Reading an antibody interface on bacterial thioredoxin

The surface this antibody covers on bacterial thioredoxin is made mostly of loops and helices. It offers a tryptophan, a neighbouring pair of acidic residues, and a helical stretch bearing a lysine and a methionine. Nothing here is measured in an experiment: all structures and binding effects are computational predictions.

The target sequence: MKEISDNTFNKEITENNVPVVVDFWAPWCGPCKMITPVMEELDKQYSGKAKFVKVNVDENPTTSQQFRISSIPTIMVFKDGKPVENMVGFRPKSDIEQILNRHI

The starting antibody Fv: VH: QVQLVQSGAEVKKPGSSVKVSCKASGYTRTLYSIEWVRQAPGQGLEWMGIIPPTMDKTDYNQRFKGRVTITADESTSTAYMELSSLRSEDTAVYYCARRSESSGGLFALWGQGTLVTVSS VL: DIVMTQTPLSLSVTPGQPASISCRSSQSFPPSIAAKVIHWYLQKPGQSPQLLIYELSKRASGVPDRFSGSGSGTDFTLKISRVEAEDVGVYYCMQDLQQPFTFGQGTKLEIK

Folding the sequences together gives this model.
Amino acid sequence: MKEISDNTFNKEITENNVPVVVDFWAPWCGPCKMITPVMEELDKQYSGKAKFVKVNVDENPTTSQQFRISSIPTIMVFKDGKPVENMVGFRPKSDIEQILNRHI
Amino acid sequence: QVQLVQSGAEVKKPGSSVKVSCKASGYTRTLYSIEWVRQAPGQGLEWMGIIPPTMDKTDYNQRFKGRVTITADESTSTAYMELSSLRSEDTAVYYCARRSESSGGLFALWGQGTLVTVSS
Amino acid sequence: DIVMTQTPLSLSVTPGQPASISCRSSQSFPPSIAAKVIHWYLQKPGQSPQLLIYELSKRASGVPDRFSGSGSGTDFTLKISRVEAEDVGVYYCMQDLQQPFTFGQGTKLEIK
């Protein structure tokens, strides 16, 4: 799963024909680490249907402030460059799948 | 090269407070998350808390029961740890630390440590 | 709190010989979680702690390949294949899944 930054975020969100799923995380966030294997699995499962990327909020304050990320983990889905879903807190795989499938 | 530089050693009386500073050199504006860890003489490491400035949220080890306040000053790239109602068992070296993950993996920076001695 | 228990607390090793340090957690970590939250630090005499092994088995920058980490469930191990004089110090395991983050008690490594 690709790590993106403040400098690359807009490009990664807007230059895709599929929904982009963004995982906002940090190294000190235990629940974020619990969700990581789920996101890696979904990245493989949805290859060609959705793009999965992650943003370290400690290293990318501009992006985190732009989307008002005040709690992590946060998973956002972007379609056509615009946010269409915002999932705050830990979610099981099936919840993420159900929400993402609305946009494929 | 980023370094964490802490304030100097302090001698305090029981019941008083201490405020240890941790200045990050090489940071531009936004502080990264700073953790605080202490080590009593001859003892192991004890995590005290973390300030993640971008989340406007500070987390503390409940063992300290509200005696710890961790703050940051973005304009000076400096984090602070204040410990109040000092007791003799608070005599320790206090460290600030930062962890970050990049394409090269996880790395850690530790301050040099600040000895705080609590004695009457 | 997750308690991390190290054994032995002290270890005296002849140079060139292997060393092994155990760390046991009070709760089990699934394999994919252990690979993200178990770390080892070395504190050399008179120095601040330094990261040695992160994410169970990954060596931090500049750490020699004689250091390795492994484990699963509740049992984690740091191994040094050939101990050198520069390896003296106190080794700590650490978990950062659940706050408060916790360290083992430390294992002091000495040279015979």

Binder residues carry H: for the heavy chain or L: for the light, and unprefixed residues belong to the target. Numbering runs sequentially along each chain rather than by an antibody scheme. Each design is built on and compared with the best so far, called the reference.

Would you expect H:Glu101→Val with L:Ile33→Tyr to loosen the binder's hold?

Prediction: No, the modelled hold is about the same, and the starting Fv remains the reference. In CDR-H3, glutamate rests against Trp25, whereas valine only grazes Pro27, Asn56 and Glu59. In CDR-L1, tyrosine meets Met34 as isoleucine does. Both positions seem to allow some variation.

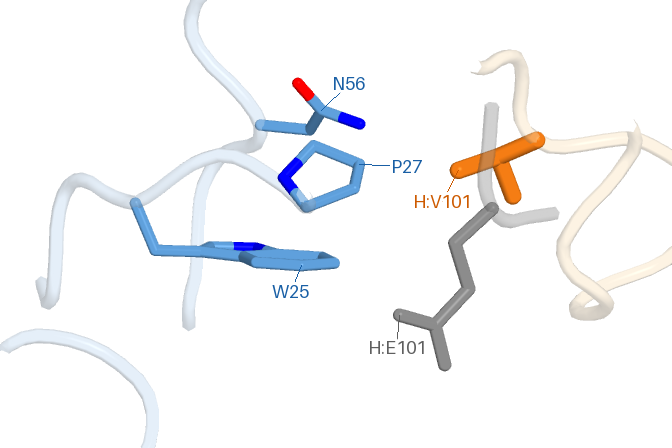
H:Glu101→Val beside Trp25, Pro27 and Asn56, with the old side chain gray, the new one orange and target residues blue. Dashes in these pictures mark polar contacts in a single prediction; some don't hold up in repeat predictions, and the text doesn't count them.

If we introduce L:Lys36→Leu, should we expect the binder to improve?

Prediction: Yes, improvement is expected, and this becomes the reference. The CDR-L1 lysine lies against the target's own Lys33. Leucine keeps that contact and adds Thr36, while H:Glu101 gains contact with Glu59. A neutral, greasy side chain probably suits the hydrocarbon stem of Lys33 better than another positive one does.

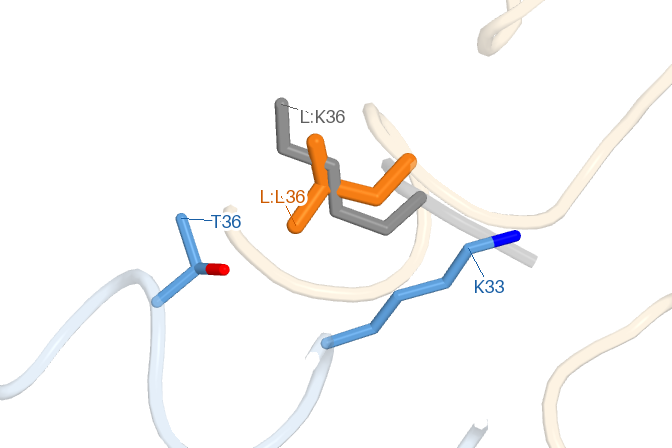
L:Lys36→Leu beside Lys33 and Thr36.

Is a design with H:Arg99→Lys and L:Leu36→Phe worth synthesizing for tighter binding?

Prediction: No, it is expected to bind far worse. Arginine in CDR-H3 touches Pro27 and Trp28 despite sitting near the positive Lys33, while lysine finds no lasting contact. Phenylalanine keeps Thr36 but loses Lys33. Other contacts shift too, with H:Thr54 gaining Val57 and Pro61 and L:Ile33 leaving Pro37. Lost packing at either swapped position could be responsible.

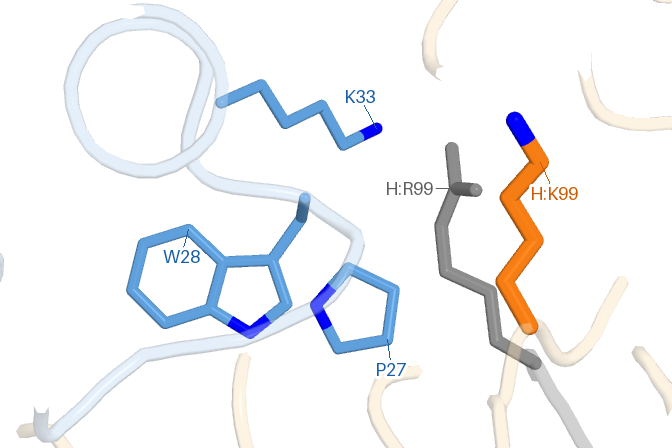
H:Arg99→Lys with Pro27, Trp28 and Lys33.

Would you expect H:Ser33→Tyr with H:Ser103→Trp to weaken the grip?

Prediction: Yes, the computed result is far worse. The small CDR-H1 serine hydrogen-bonds to Trp28 and Asp58, while H:Ser103 in CDR-H3 has no stable partner on the target. This design cannot be placed reliably, so its contacts are unknown. Crowding at H:33 is plausible, but the tryptophan may also contribute.

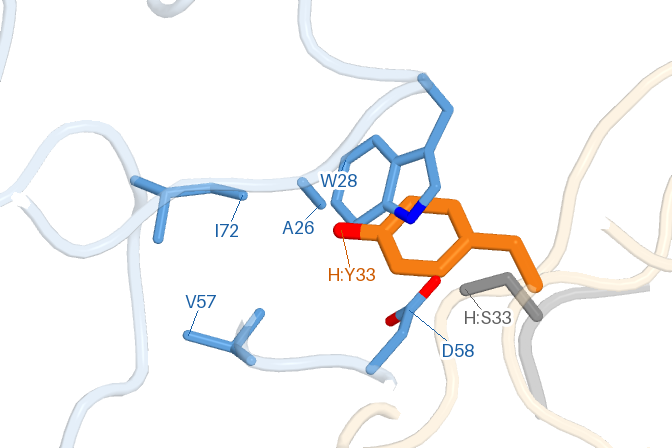
H:Ser33→Tyr laid onto the earlier design's pose, near Trp28, Val57, Asp58 and Ile72.

If we make H:Pro52→Ala and H:Lys57→Arg, should the binder improve?

Prediction: Yes, a gain is expected, and both CDR-H2 swaps enter the reference. Alanine sits against Trp28 just as proline does. Arginine now reaches that ring too, where lysine makes no steady contact. Fuller coverage of the tryptophan may help, as may freeing the loop from proline's constraint, and the two effects cannot be separated.

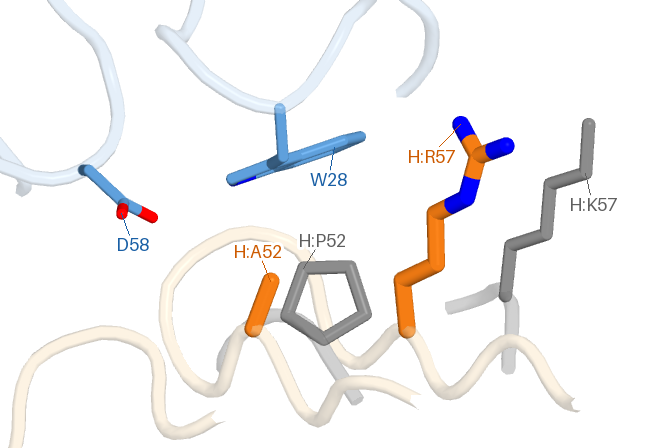
H:Pro52→Ala and H:Lys57→Arg with Trp28 and Asp58.

Is H:Arg57→Leu worth making if tighter binding is your goal?

Prediction: Probably not, since predicted binding looks unchanged, and arginine stays. Leucine also leans on Trp28. This suggests that contact with the ring matters more at this position than a positive charge does.

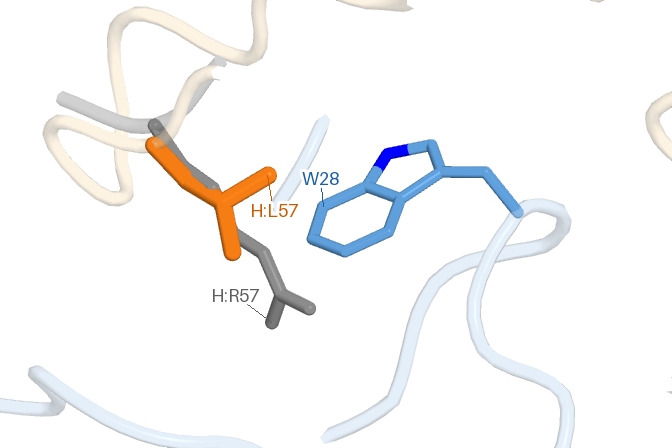
H:Arg57→Leu beside Trp28.

Would you expect H:Arg98→Gly with L:Leu97→Phe to loosen the hold?

Prediction: Yes, the modelled hold loosens greatly. Glycine removes the CDR-H3 salt bridge to Glu59 and offers no contact in return. In CDR-L3, leucine touches Gly30, whereas phenylalanine lies on Met34. A new backbone hydrogen bond between L:Asp96 and Lys33 does not compensate. The missing salt bridge is a likely cause, though the larger ring may share the blame.

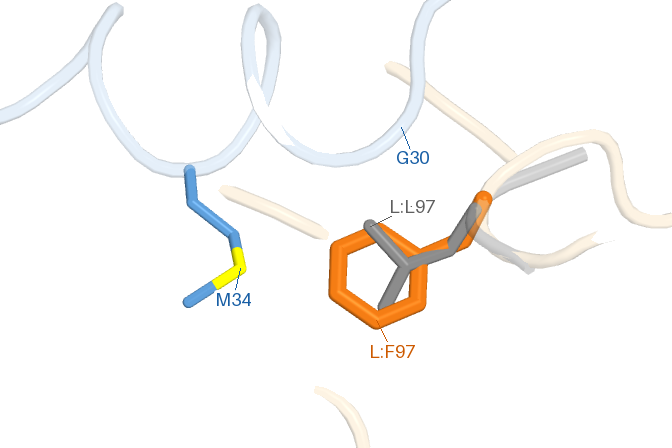
L:Leu97→Phe with Gly30 and Met34.

Should we expect improvement from H:Tyr32→Ile together with L:Leu97→Tyr?

Prediction: No, expect a decline. In CDR-H1, tyrosine's contact with Glu59 gives way to isoleucine against Asp58, a greasy group with little to offer an acid. At L:97, an aromatic ring again exchanges Gly30 for Met34. Either change could be costly, and neither is kept.

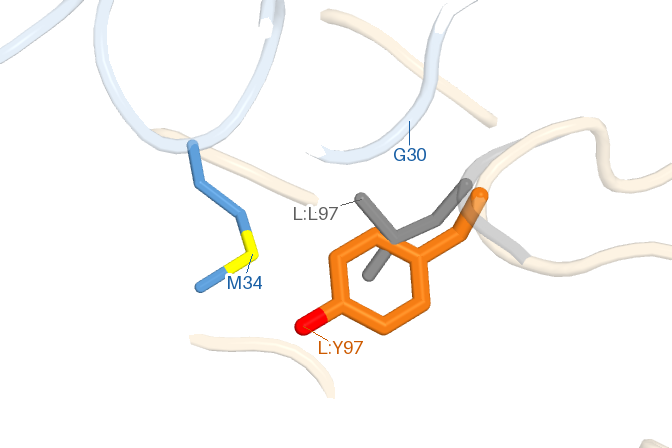
L:Leu97→Tyr with Gly30 and Met34.

Does a design with H:Ser33→Asp and H:Arg98→Gly merit synthesis as a tighter binder?

Prediction: No, its computed binding is far worse. Aspartate still touches Trp28, but it loses serine's hydrogen bonds and puts a negative charge beside Asp58. Glycine again gives up the salt bridge to Glu59. H:Arg99 forms its own bridge to Glu59 without rescuing the design, so repulsion at Asp58 may be part of the cost.

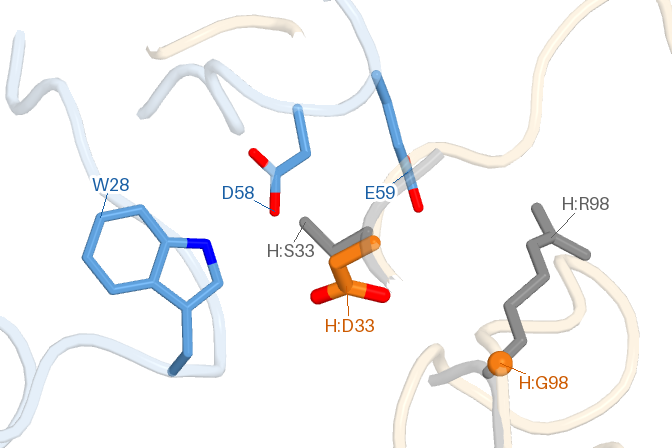
H:Ser33→Asp and H:Arg98→Gly with Trp28, Asp58 and Glu59.

Would you expect H:Gly104→Trp to slacken the hold?

Prediction: No, the predicted hold is essentially unchanged, and glycine stays. Neither residue at this CDR-H3 position makes lasting contact with the target. The added bulk apparently falls outside the interface.

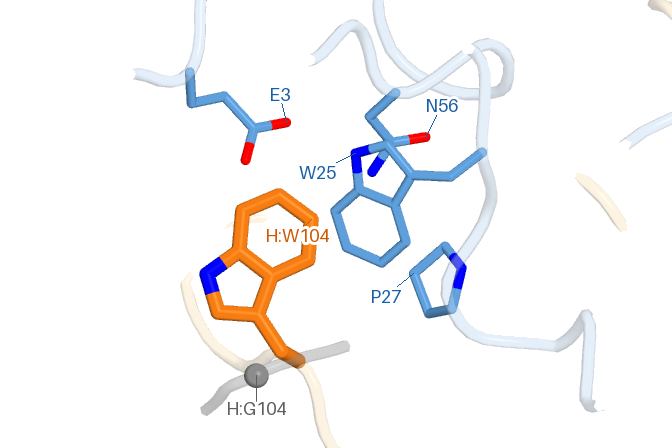
H:Gly104→Trp with Glu3, Trp25, Pro27 and Asn56.

If we introduce H:Gly104→Tyr, should we expect a better binder?

Prediction: No, expect no meaningful change. Tyrosine, like glycine, finds no steady partner. A backbone hydrogen bond appears between H:Glu101 and Glu59 without evident benefit, and the reference stands.

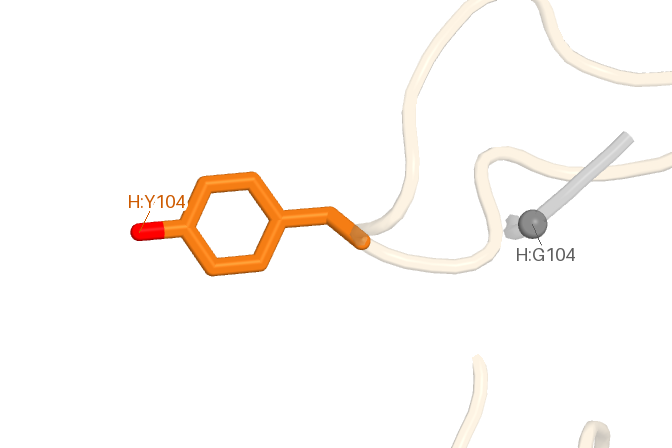
H:Gly104→Tyr with the old binder laid onto the new pose and no target residue near enough to draw.

Is H:Tyr32→Lys with H:Arg99→Tyr worth synthesizing for a tighter grip?

Prediction: Yes, it is expected to bind better, and it becomes the reference. Lysine keeps the contact with Glu59 and adds a salt bridge to it. At H:99, tyrosine preserves contact with Pro27, removes a positive charge near Lys33, rests on Asp58 and hydrogen-bonds to both acids. H:Leu106 also settles against Pro27 and Trp28, while H:Ser33 trades its bond to Trp28 for a backbone bond with Asp58. Both swaps seem to complement the acidic pair, so neither earns sole credit.

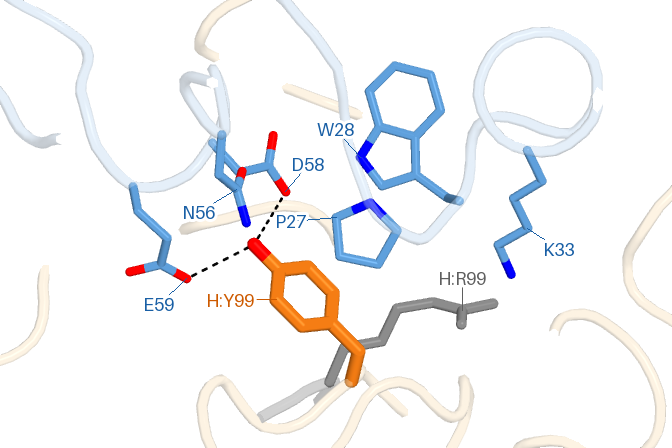
H:Arg99→Tyr among Pro27, Trp28, Lys33, Asp58 and Glu59.

Would you expect H:Ile50→Leu with L:Leu97→Thr to loosen the hold?

Prediction: No, the computed hold is about the same, and neither swap is adopted. At H:50 in CDR-H2, leucine covers Trp28 as isoleucine does. L:Leu97 lies against Gly30 and Met34 in this reference, while threonine merely brushes them and Pro31. Close packing there appears dispensable.

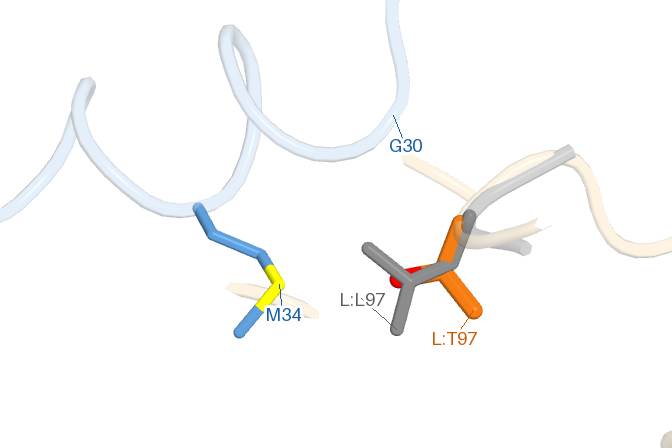
L:Leu97→Thr with Gly30 and Met34.

If we combine H:Ser33→Glu and H:Glu101→Ile, should the binder improve?

Prediction: No, a decline is expected. Glutamate at H:33 touches Trp28 but forfeits serine's hydrogen bonds to Asp58. Isoleucine removes a negative charge from beside Glu59, though it hardly reaches that residue. Since H:101 tolerates valine in an earlier design, losing the serine is the likelier cause.

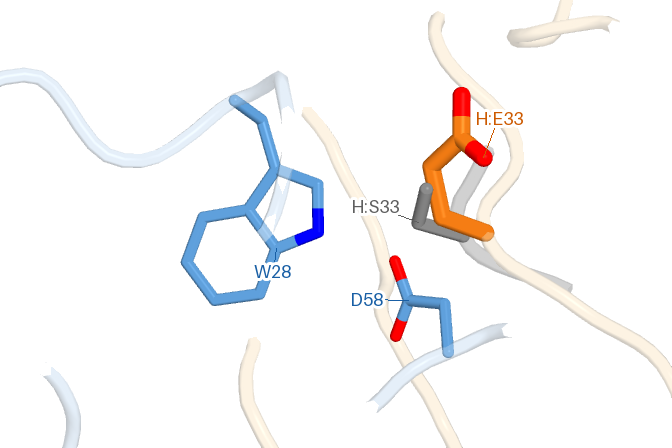
H:Ser33→Glu with Trp28 and Asp58.

Is H:Glu101→Ser with L:Ser32→Asp worth making for stronger binding?

Prediction: Probably not, as modelled binding barely moves, and the reference stands. Serine removes the like-charge pairing with Glu59 along with most of the contact, effects that may cancel. In CDR-L1, aspartate rests on Pro37 as the original serine does.

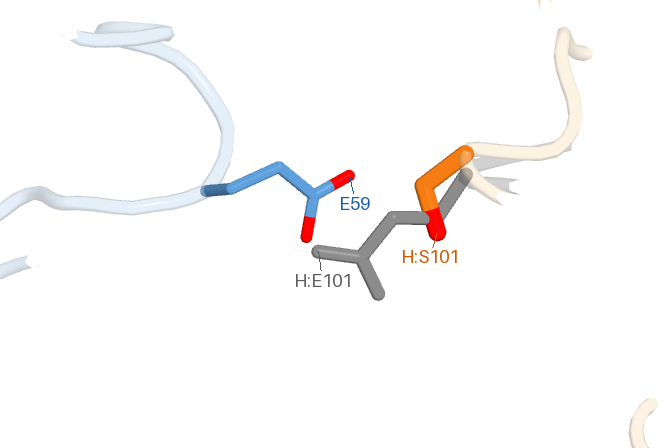
H:Glu101→Ser beside Glu59.

Would you expect H:Ala52→Glu to weaken the hold?

Prediction: Yes, the predicted hold weakens sharply. Glutamate retains alanine's contact with Trp28 but also presses against Asp58, bringing two negative charges together. Nearby, H:Met55 loses Ile69. This lone swap accounts for the decline, probably through repulsion and crowding at a site that accommodates the compact, neutral proline and alanine.

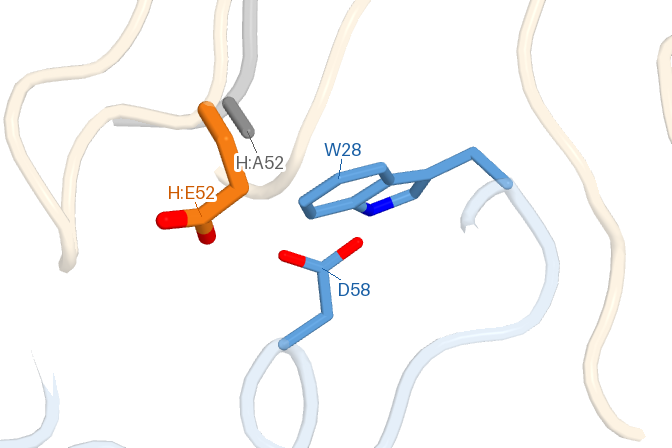
H:Ala52→Glu with Trp28 and Asp58.

If we introduce H:Ser33→Lys and L:Leu36→Gln, should we expect a gain?

Prediction: No, expect a steep decline. The swaps replace the serine that bonds to Asp58 and the leucine that covers Lys33 and Thr36. No trustworthy arrangement of the complex emerges, so contacts cannot explain the result. Lysine might seem a good partner for Asp58, but designs with aromatic, acidic and basic replacements at H:33 all suffer, which hints at a size limit.

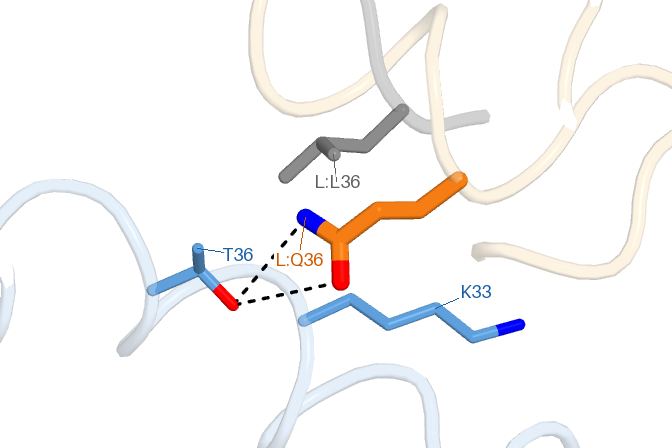
L:Leu36→Gln with Lys33 and Thr36.

Is L:Ile33→Leu with L:Leu97→Gln worth synthesizing if you want tighter binding?

Prediction: Probably not, because computed binding looks unchanged, and neither swap is kept. Leucine at L:33 holds on to Met34 and exchanges Pro37 for Lys33, while L:Leu36 picks up Pro37. Glutamine keeps Met34 but leaves Gly30. The light chain seems able to redistribute its contacts along this helix at little cost.

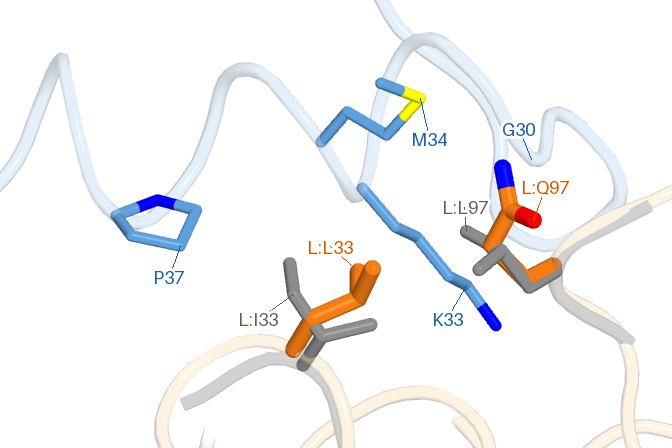
L:Ile33→Leu and L:Leu97→Gln with Gly30, Lys33, Met34 and Pro37.

The best design overall carries L:Lys36→Leu, H:Pro52→Ala, H:Lys57→Arg, H:Tyr32→Lys and H:Arg99→Tyr. It is predicted to bind far better than the starting Fv, and its interface is modelled with confidence.

Its sequence: VH: QVQLVQSGAEVKKPGSSVKVSCKASGYTRTLKSIEWVRQAPGQGLEWMGIIAPTMDRTDYNQRFKGRVTITADESTSTAYMELSSLRSEDTAVYYCARYSESSGGLFALWGQGTLVTVSS VL: DIVMTQTPLSLSVTPGQPASISCRSSQSFPPSIAALVIHWYLQKPGQSPQLLIYELSKRASGVPDRFSGSGSGTDFTLKISRVEAEDVGVYYCMQDLQQPFTFGQGTKLEIK

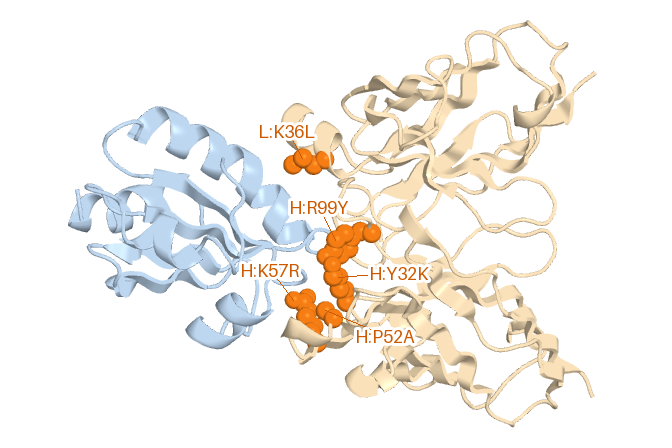
The whole final complex, with the target pale blue, the binder pale orange and side chains that differ from the start as orange spheres.

The predictions favor a binder that surrounds Trp28 with close packing, here from H:Ile50, H:Ala52, H:Met55, H:Arg57 and H:Leu106. Leucine serves about as well at H:50 or H:57, while H:52 does best compact and neutral. H:Met55 also spans Val57 and the loop from Ile69 to Ile72, although no swap tests its importance.

At Asp58 and Glu59, they favor hydrogen-bond donors and well-placed positive charge: a small serine at H:33, threonine at H:54, and lysine at H:32 paired with tyrosine at H:99. Keeping H:Arg98 is prudent, since both designs lacking it fare far worse, although each carries another swap and its salt bridge is not among the final contacts. Along the helix, the predictions favor leucine at L:36 against Lys33 and Thr36, with L:Asp96 supplying a salt bridge to Lys33.

They argue against acids beside Asp58, against enlarging H:33 and, less certainly, against aromatic rings at L:97, where threonine and glutamine appear tolerated. Little gain is expected from varying H:101 or from adding bulk at H:104, which makes no steady contact with the target.